# Antibody Fv designs against a PadR family regulator

The target was a PadR family transcriptional regulator from Erysipelothrix.

Target sequence: MTETMIYVLMALQHRDMFGKEIVDWVAEKTNRRVVLGPGTLYTILAKFESDGYIYETNREGRARTYTMTTRGTSALHNAIDNYKQIILDAQEVLKEN

Starting Fv, with heavy (HC) and light (LC) chains each numbered sequentially: VH: EVQLVESGGGLVQPGGSLRLSCAASGYTIENYLSHWVRQAPGKGLEWVGYNYLGKGRTNYNEKFKGRFTISSDKSKNTAYLQMNSLRAEDTAVYYCSRRENERAFAYWGQGTLVTVSS VL: DIQMTQSPSSLSASVGDRVTITCRASQAIYNKLAWYQQKPGKAPKLLIYSASTLHTGVPSRFSGSGSGTDFTLTISSLQPEDFATYYCQEYFDELLTFGQGTKVEIK

Predicted structure:
Amino acid sequence: MTETMIYVLMALQHRDMFGKEIVDWVAEKTNRRVVLGPGTLYTILAKFESDGYIYETNREGRARTYTMTTRGTSALHNAIDNYKQIILDAQEVLKEN
Amino acid sequence: EVQLVESGGGLVQPGGSLRLSCAASGYTIENYLSHWVRQAPGKGLEWVGYNYLGKGRTNYNEKFKGRFTISSDKSKNTAYLQMNSLRAEDTAVYYCSRRENERAFAYWGQGTLVTVSS
Amino acid sequence: DIQMTQSPSSLSASVGDRVTITCRASQAIYNKLAWYQQKPGKAPKLLIYSASTLHTGVPSRFSGSGSGTDFTLTISSLQPEDFATYYCQEYFDELLTFGQGTKVEIK
Repeated sequence: MTETMIYVLMALQHRDMFGKEIVDWVAEKTNRRVVLGPGTLYTILAKFESDGYIYETNREGRARTYTMTTRGTSALHNAIDNYKQIILDAQEVLKEN
Repeated sequence: EVQLVESGGGLVQPGGSLRLSCAASGYTIENYLSHWVRQAPGKGLEWVGYNYLGKGRTNYNEKFKGRFTISSDKSKNTAYLQMNSLRAEDTAVYYCSRRENERAFAYWGQGTLVTVSS
Repeated sequence: DIQMTQSPSSLSASVGDRVTITCRASQAIYNKLAWYQQKPGKAPKLLIYSASTLHTGVPSRFSGSGSGTDFTLTISSLQPEDFATYYCQEYFDELLTFGQGTKVEIK
């Protein structure tokens, strides 16, 4: 799971959002280090929907609102745990010298 | 103005079938989750399930799988609850409600009574 | 399935009393919790959503708090119209669950 994908899940863990809200929240959260284009966002959302991490709850015009599932929250925790392990491993390697 | 009106309740014998309707106005039912919730006399609220026409998705409380079917008709802007193999324990007021994302269930119908009795 | 447990099942109180009702989830639901008021013969009425956000038109004497698994509905000064049954409800999972209810009665 990429950094961008994790921030999309974080946004939906925070609250239900539609696409523009996700883009704005992630940009603000990362101080614009992560800026999502529409194509990238829709690809990520489609994958998360297919994996059962999120589901669409309503539509208003073009805005599709999504909510996180229990499976999505577990996936976010697992992704964070994997990054924690990478940091621990890297710290060990850097200590060797 | 968002309004939900349930209908189709009544008296039915055990083993019988009944279809409830939830007519929606003030919004397009295809664009929202249509939930059913029931309440037996003197008891608490029990979630039955939902249908989302926009994604063709339907989910049920496991308790009702196989006996109850939730569907919707876009052209009539109406949700349905088909109940089969009815039992006395299914006696309840049945409500429909629209999921409101962060607001949960802000909109409810008035309910329709189903009585399962000989 | 997420299970929701309300406490107490019923309580007696007088007008002007501070009333506190609790709701516990069997797993973390974060802030995805709503509170409803129901009077006999009526549909439930939304009071609080997102654990602590007051629904439009609900009097400010109602407040909600908590996150994760433990949640509280508070009525700061009970009014005659507040005698009703109160339900919590999680909407975190796709399969939704209500608490068993708390009846608030006149003492």

All structures and binding effects here were predicted from computer models of the interface, and none was measured.

## 1. HC Y32M/E102R

HC Y32M/E102R was predicted to be deleterious relative to the starting design, which was retained. HC Met32 still lay against target Asn58 but lacked the tyrosine's packing and hydrogen bond with target Glu60. In CDR-H3, HC Glu102 had formed a salt bridge with target Arg15. The incoming arginine put a like charge near that residue, although it also paired with target Glu21 and touched Asp16, Phe18 and Thr65. Either change could have caused the decline.

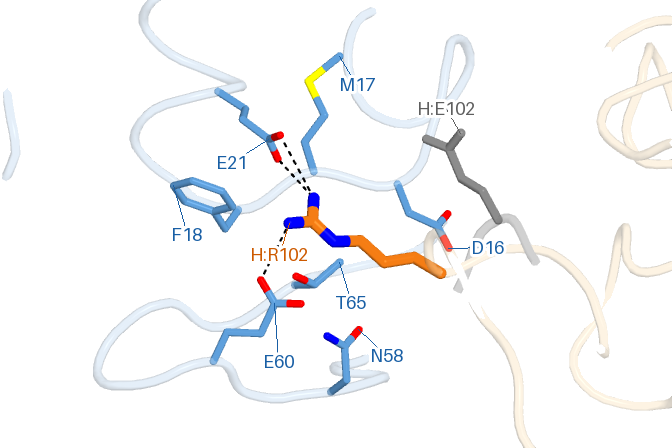
HC E102R with the old side chain in gray, the new one in orange and target residues, including Asp16, Phe18, Glu21 and Thr65, in blue. The close-ups each come from a single predicted structure, whose polar contacts are dashed; the text follows the consensus of the predictions, so the two can differ.

## 2. HC Y52L

HC Y52L was predicted to be severely damaging and was dropped. HC Tyr52, in CDR-H2, had rested against Glu56 and Thr57 on a target strand and hydrogen-bonded to Glu56. With leucine, the antibody could not be placed reliably on the target. Leucine has neither a flat ring nor a hydroxyl, so hydrophobicity alone was probably insufficient here.

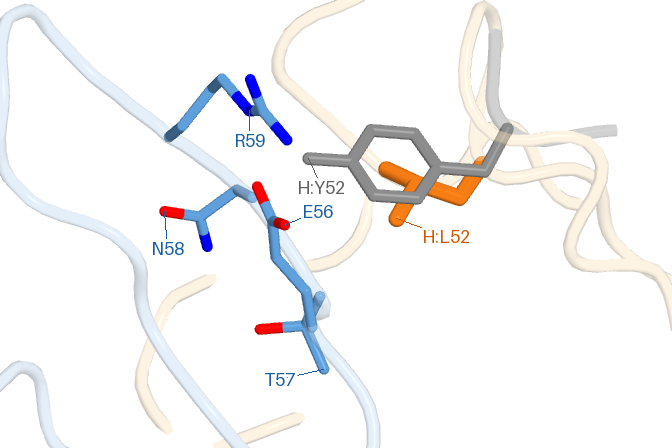
HC Y52L beside target Glu56, Thr57, Asn58 and Arg59.

## 3. LC E94R

The charge reversal LC E94R was predicted to be strongly deleterious, and the starting design stayed. LC Glu94, in CDR-L3, had lain against target Tyr55, whereas the variant gave no dependable complex. The glutamate had no salt bridge to lose, and its packing alone did not explain so large an effect.

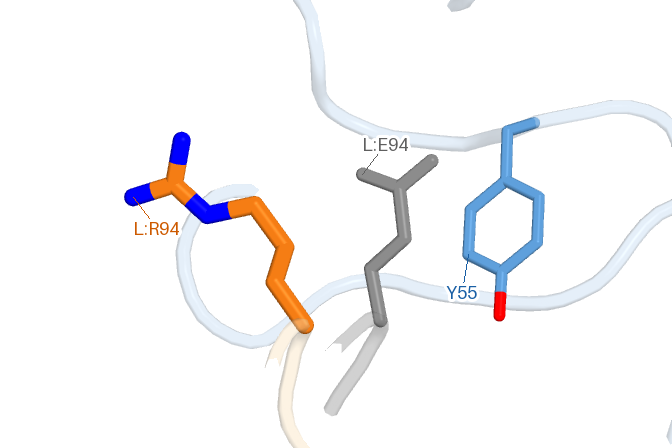
LC E94R laid onto the earlier design's pose, with target Tyr55.

## 4. HC Y52G

HC Y52G was predicted to be highly damaging and was discarded. Glycine removed the whole side chain that had met target Glu56 and Thr57, and the binding orientation became uncertain. Together with the leucine result, this suggested that the tyrosine helped anchor CDR-H2 on the strand.

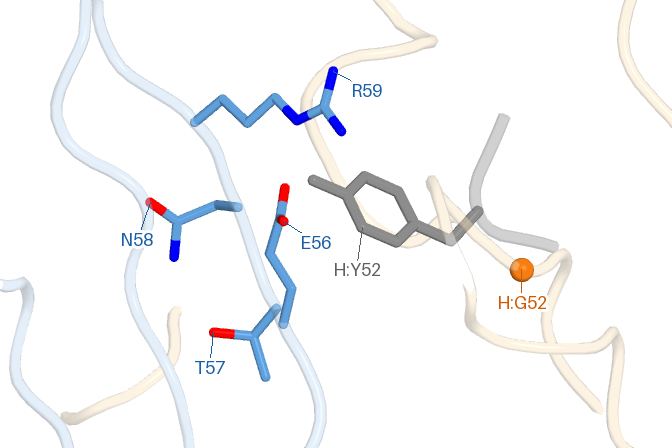
HC Y52G superimposed on the earlier design's pose, with target Glu56 through Arg59.

## 5. HC N31R/E102S

Compared with the starting design, HC N31R/E102S was predicted to be deleterious, and neither change was kept. HC Arg31, in CDR-H1, preserved the asparagine's backbone hydrogen bond and packing with target Arg59 and added a salt bridge to Glu60. HC Ser102 exchanged the salt bridge with target Arg15 for hydrogen bonds with Asp16. Elsewhere, HC Arg99 lost its hydrogen bond to target Tyr55. The new polar contacts apparently did not offset the costs, which could not be assigned to one change.

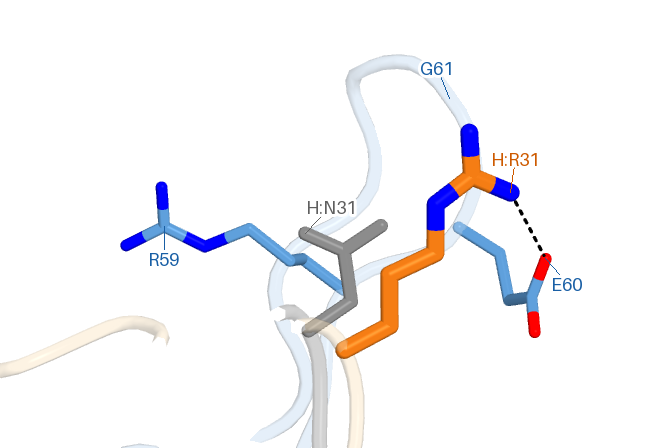
HC N31R with target Arg59, Glu60 and Gly61.

## 6. HC G54A

HC G54A was predicted to be beneficial and became the best design so far. HC Gly54, in CDR-H2, had hydrogen-bonded to target Arg59 through its backbone, while alanine packed against that residue instead. A methyl group can meet the nonpolar stretch of an arginine and also restrict a loop's flexibility, and either effect may have helped. HC Lys55 also ceased to sit near the like charge of target Arg64. The gain came despite lost hydrogen bonds from HC Arg99 and Asn101 to target Tyr55 and Asn58, respectively.

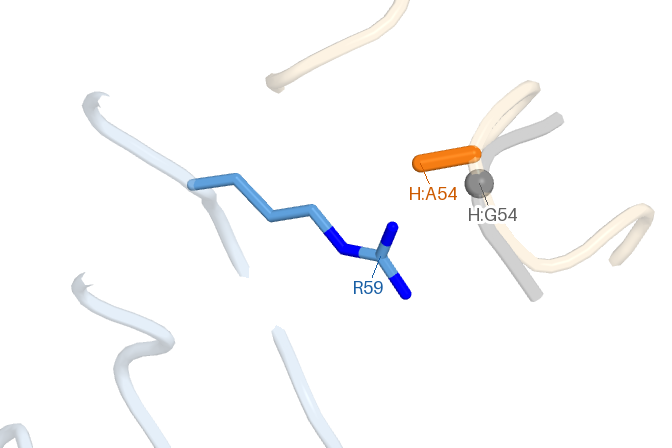
HC G54A next to target Arg59.

## 7. HC Y32H

Added to the G54A design, HC Y32H was predicted to be neutral and was not adopted. Histidine kept the contact with target Asn58 but lost those with Glu60, while HC Asn101 regained its hydrogen bond to target Asn58. A smaller aromatic ring therefore seemed adequate, and the Glu60 bond dispensable in this setting.

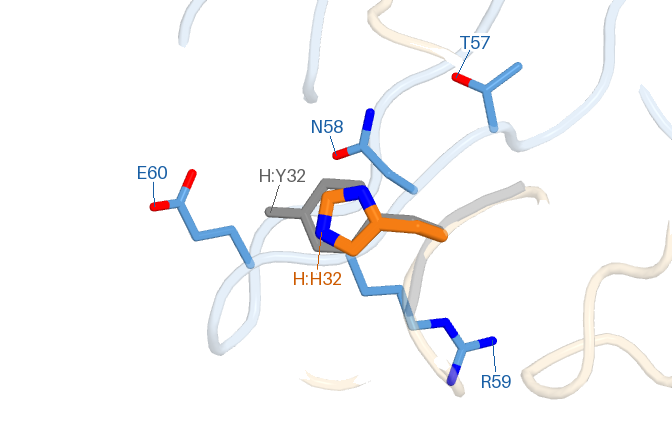
HC Y32H with target Thr57, Asn58, Arg59 and Glu60.

## 8. HC R57V

HC R57V was predicted to be tolerated, leaving the best design so far unchanged. HC Arg57, in CDR-H2, had leaned on target Tyr55 and hydrogen-bonded to the Glu56 backbone, but valine made no persistent contact. Meanwhile, HC Asn101 picked up contacts with target Asn58 and Thr65. Either these compensated or the arginine had contributed little.

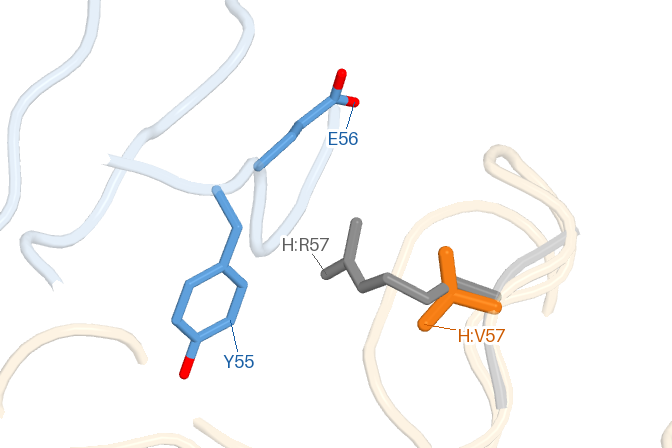
HC R57V near target Tyr55 and Glu56.

## 9. HC R99E/E102N

The CDR-H3 pair HC R99E/E102N was predicted to be advantageous and joined G54A in the best design so far. HC Arg99 had only grazed target Asp16, Tyr55 and Thr67, and its replacement merely brushed Thr57. In the G54A design, HC Glu102 had touched target Arg15 without a salt bridge and held its negative charge near Asp16. HC Asn102 kept the packing with target Asp16 and the hydrogen bond to its backbone, presumably without the repulsion.

HC Arg103 also gained a hydrogen bond to target Tyr55 and packing against Thr67, while LC Glu94 lost contact with that tyrosine. Charge relief and a resettled loop may both have contributed, but this design did not separate the two changes.

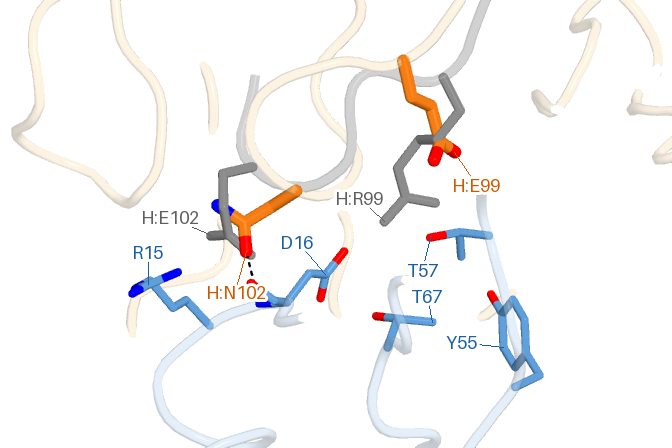
HC R99E/E102N with target Arg15, Asp16, Tyr55, Thr57 and Thr67.

## 10. HC N101Q

Against the new best design so far, HC N101Q was predicted to be neutral and was not carried forward. By this stage HC Asn101 had no lasting contact with the target, and the longer glutamine found none either. HC Arg103 lost its packing against target Thr67 at no evident cost.

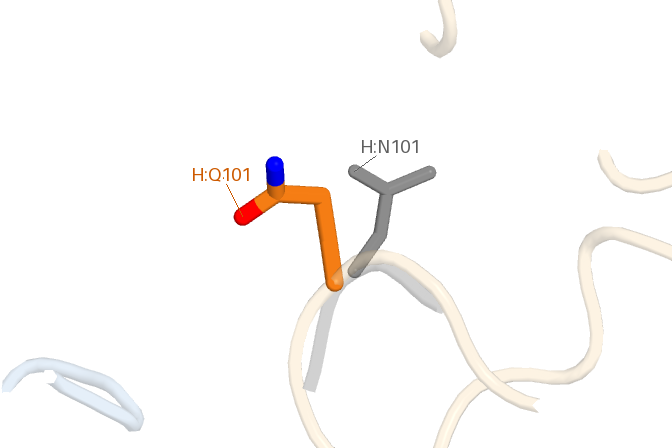
HC N101Q, with no target residue close enough to be drawn.

## 11. HC R103K

HC R103K was predicted to be severely deleterious, so arginine stayed. Like arginine, lysine hydrogen-bonded to target Tyr55 and lay against Thr67. Elsewhere, LC Lys32 traded a hydrogen bond to the target Gln13 backbone for a salt bridge with Asp16, and LC Glu94 returned to target Tyr55. These contacts did not explain the large drop. Arginine's broad, planar guanidinium group may have provided a fit that lysine's amine could not.

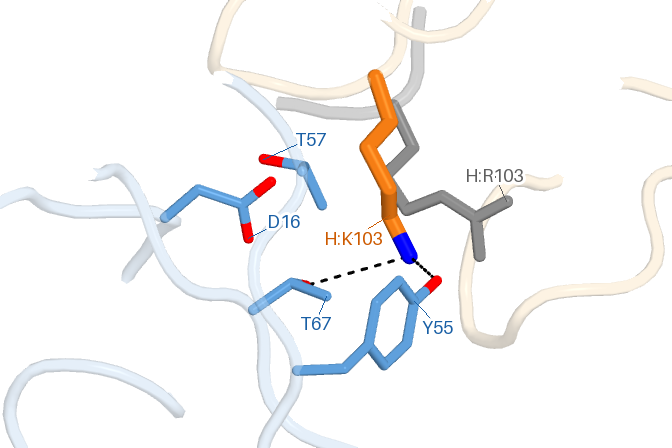
HC R103K among target Asp16, Tyr55, Thr57 and Thr67.

## 12. HC Y32A/A54S

Together, HC Y32A/A54S were predicted to be very damaging and were set aside. HC Tyr32 had engaged target Asn58 and Glu60, and HC Ala54 had rested on target Arg59. No trustworthy arrangement emerged for the variant. Removing the ring, adding a hydroxyl at a small packing site, or both could have been responsible.

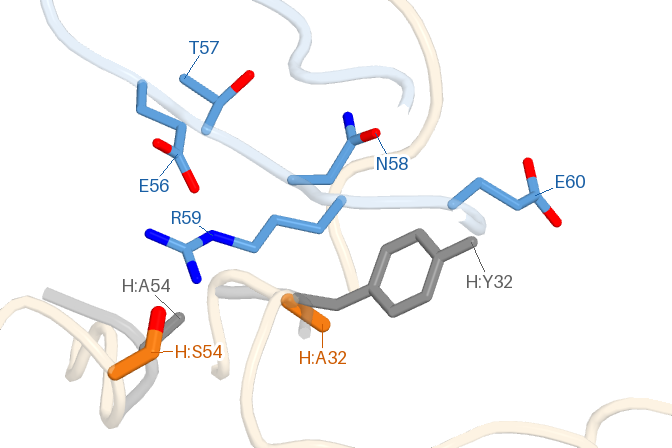
HC Y32A/A54S laid onto the earlier design's pose, with target Glu56 through Glu60.

## 13. HC N102E

The reversion HC N102E was predicted to be strongly deleterious, and asparagine was retained. Glutamate touched target Arg15 and Asp16, but lost the hydrogen bond to the Asp16 backbone and brought two negative charges together. HC Arg103 also left target Thr67, and LC Tyr30 lost its hydrogen bond to target His77. This design isolated HC position 102 and supported asparagine over glutamate, at least alongside HC Glu99, plausibly because it avoided repulsion.

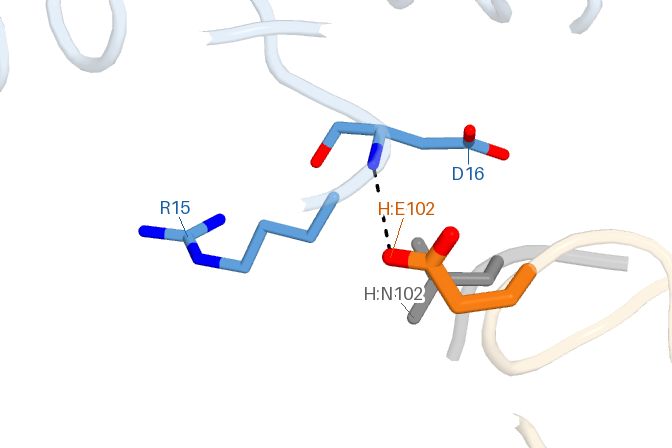
HC N102E beside target Arg15 and Asp16.

## 14. HC Y32P/Y52T

HC Y32P/Y52T was predicted to be highly damaging and was not kept. Between them, the two tyrosines had covered target Glu56, Thr57 and Asn58 and hydrogen-bonded to Glu56 and Glu60. Without them, the complex could not be modelled with confidence. The earlier designs suggested that losing HC Tyr52 could have sufficed, though proline may also have distorted CDR-H1.

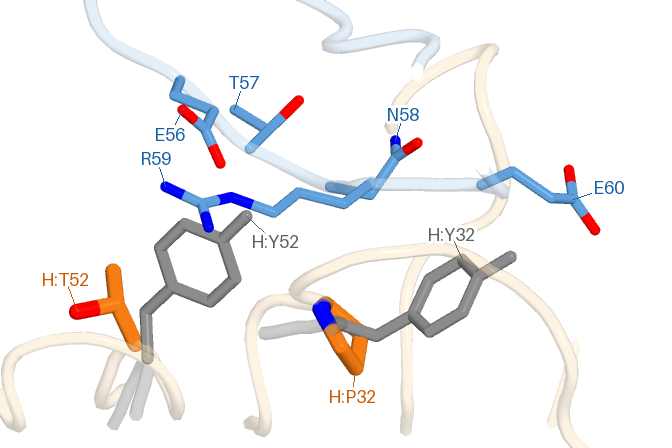
HC Y32P/Y52T superimposed on the earlier design's pose, with target Glu56 through Glu60.

## 15. HC L33E/Y50E

HC L33E/Y50E was predicted to be severely deleterious, and the best design so far stood. HC Leu33, in CDR-H1, had packed against target Thr57, while HC Tyr50, in CDR-H2, had only skimmed target Tyr55. The variant had no reliable placement. Partly burying carboxylates near a strand that already carried glutamates was probably costly, but neither change was tested alone.

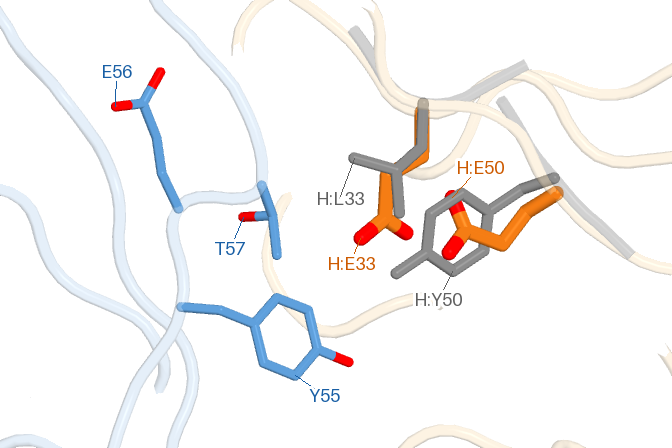
HC L33E/Y50E laid onto the earlier design's pose, with target Tyr55, Glu56 and Thr57.

## Final design and target preferences

The best design overall was design 9, carrying HC G54A/R99E/E102N. These changes were predicted to be strongly beneficial relative to the start.

Final sequence: VH: EVQLVESGGGLVQPGGSLRLSCAASGYTIENYLSHWVRQAPGKGLEWVGYNYLAKGRTNYNEKFKGRFTISSDKSKNTAYLQMNSLRAEDTAVYYCSREENNRAFAYWGQGTLVTVSS VL: DIQMTQSPSSLSASVGDRVTITCRASQAIYNKLAWYQQKPGKAPKLLIYSASTLHTGVPSRFSGSGSGTDFTLTISSLQPEDFATYYCQEYFDELLTFGQGTKVEIK

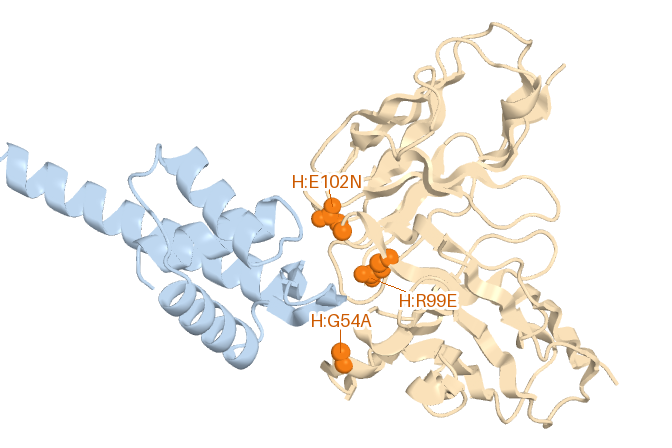
The whole final complex, with the target in pale blue, the antibody in pale orange and the side chains changed by HC G54A/R99E/E102N as orange spheres.

The predictions favored close packing along the target strand from Tyr55 to Glu60. On the HC, this meant tyrosine at 52, alanine rather than glycine at 54, an aromatic ring such as tyrosine or histidine at 32, and probably a hydrophobic residue at 33. In CDR-H3, they favored neutral Asn102 beside target Asp16 and specifically Arg103 against target Tyr55. HC Glu99 accompanied this arrangement, but its own contribution was never isolated. HC positions 57 and 101 accepted the changes tried. LC Tyr30, Lys32 and Phe92 contacted the target's helices, though their preferences went untested.

The predictions argued against leucine or glycine at HC 52, lysine at HC 103, restoring glutamate at HC 102, paired glutamates at HC 33 and 50, and arginine at LC 94. Overall, they favored preserving the aromatic contacts on the strand and meeting target Asp16 with an uncharged amide, while a new salt bridge alone was no sign of a better design.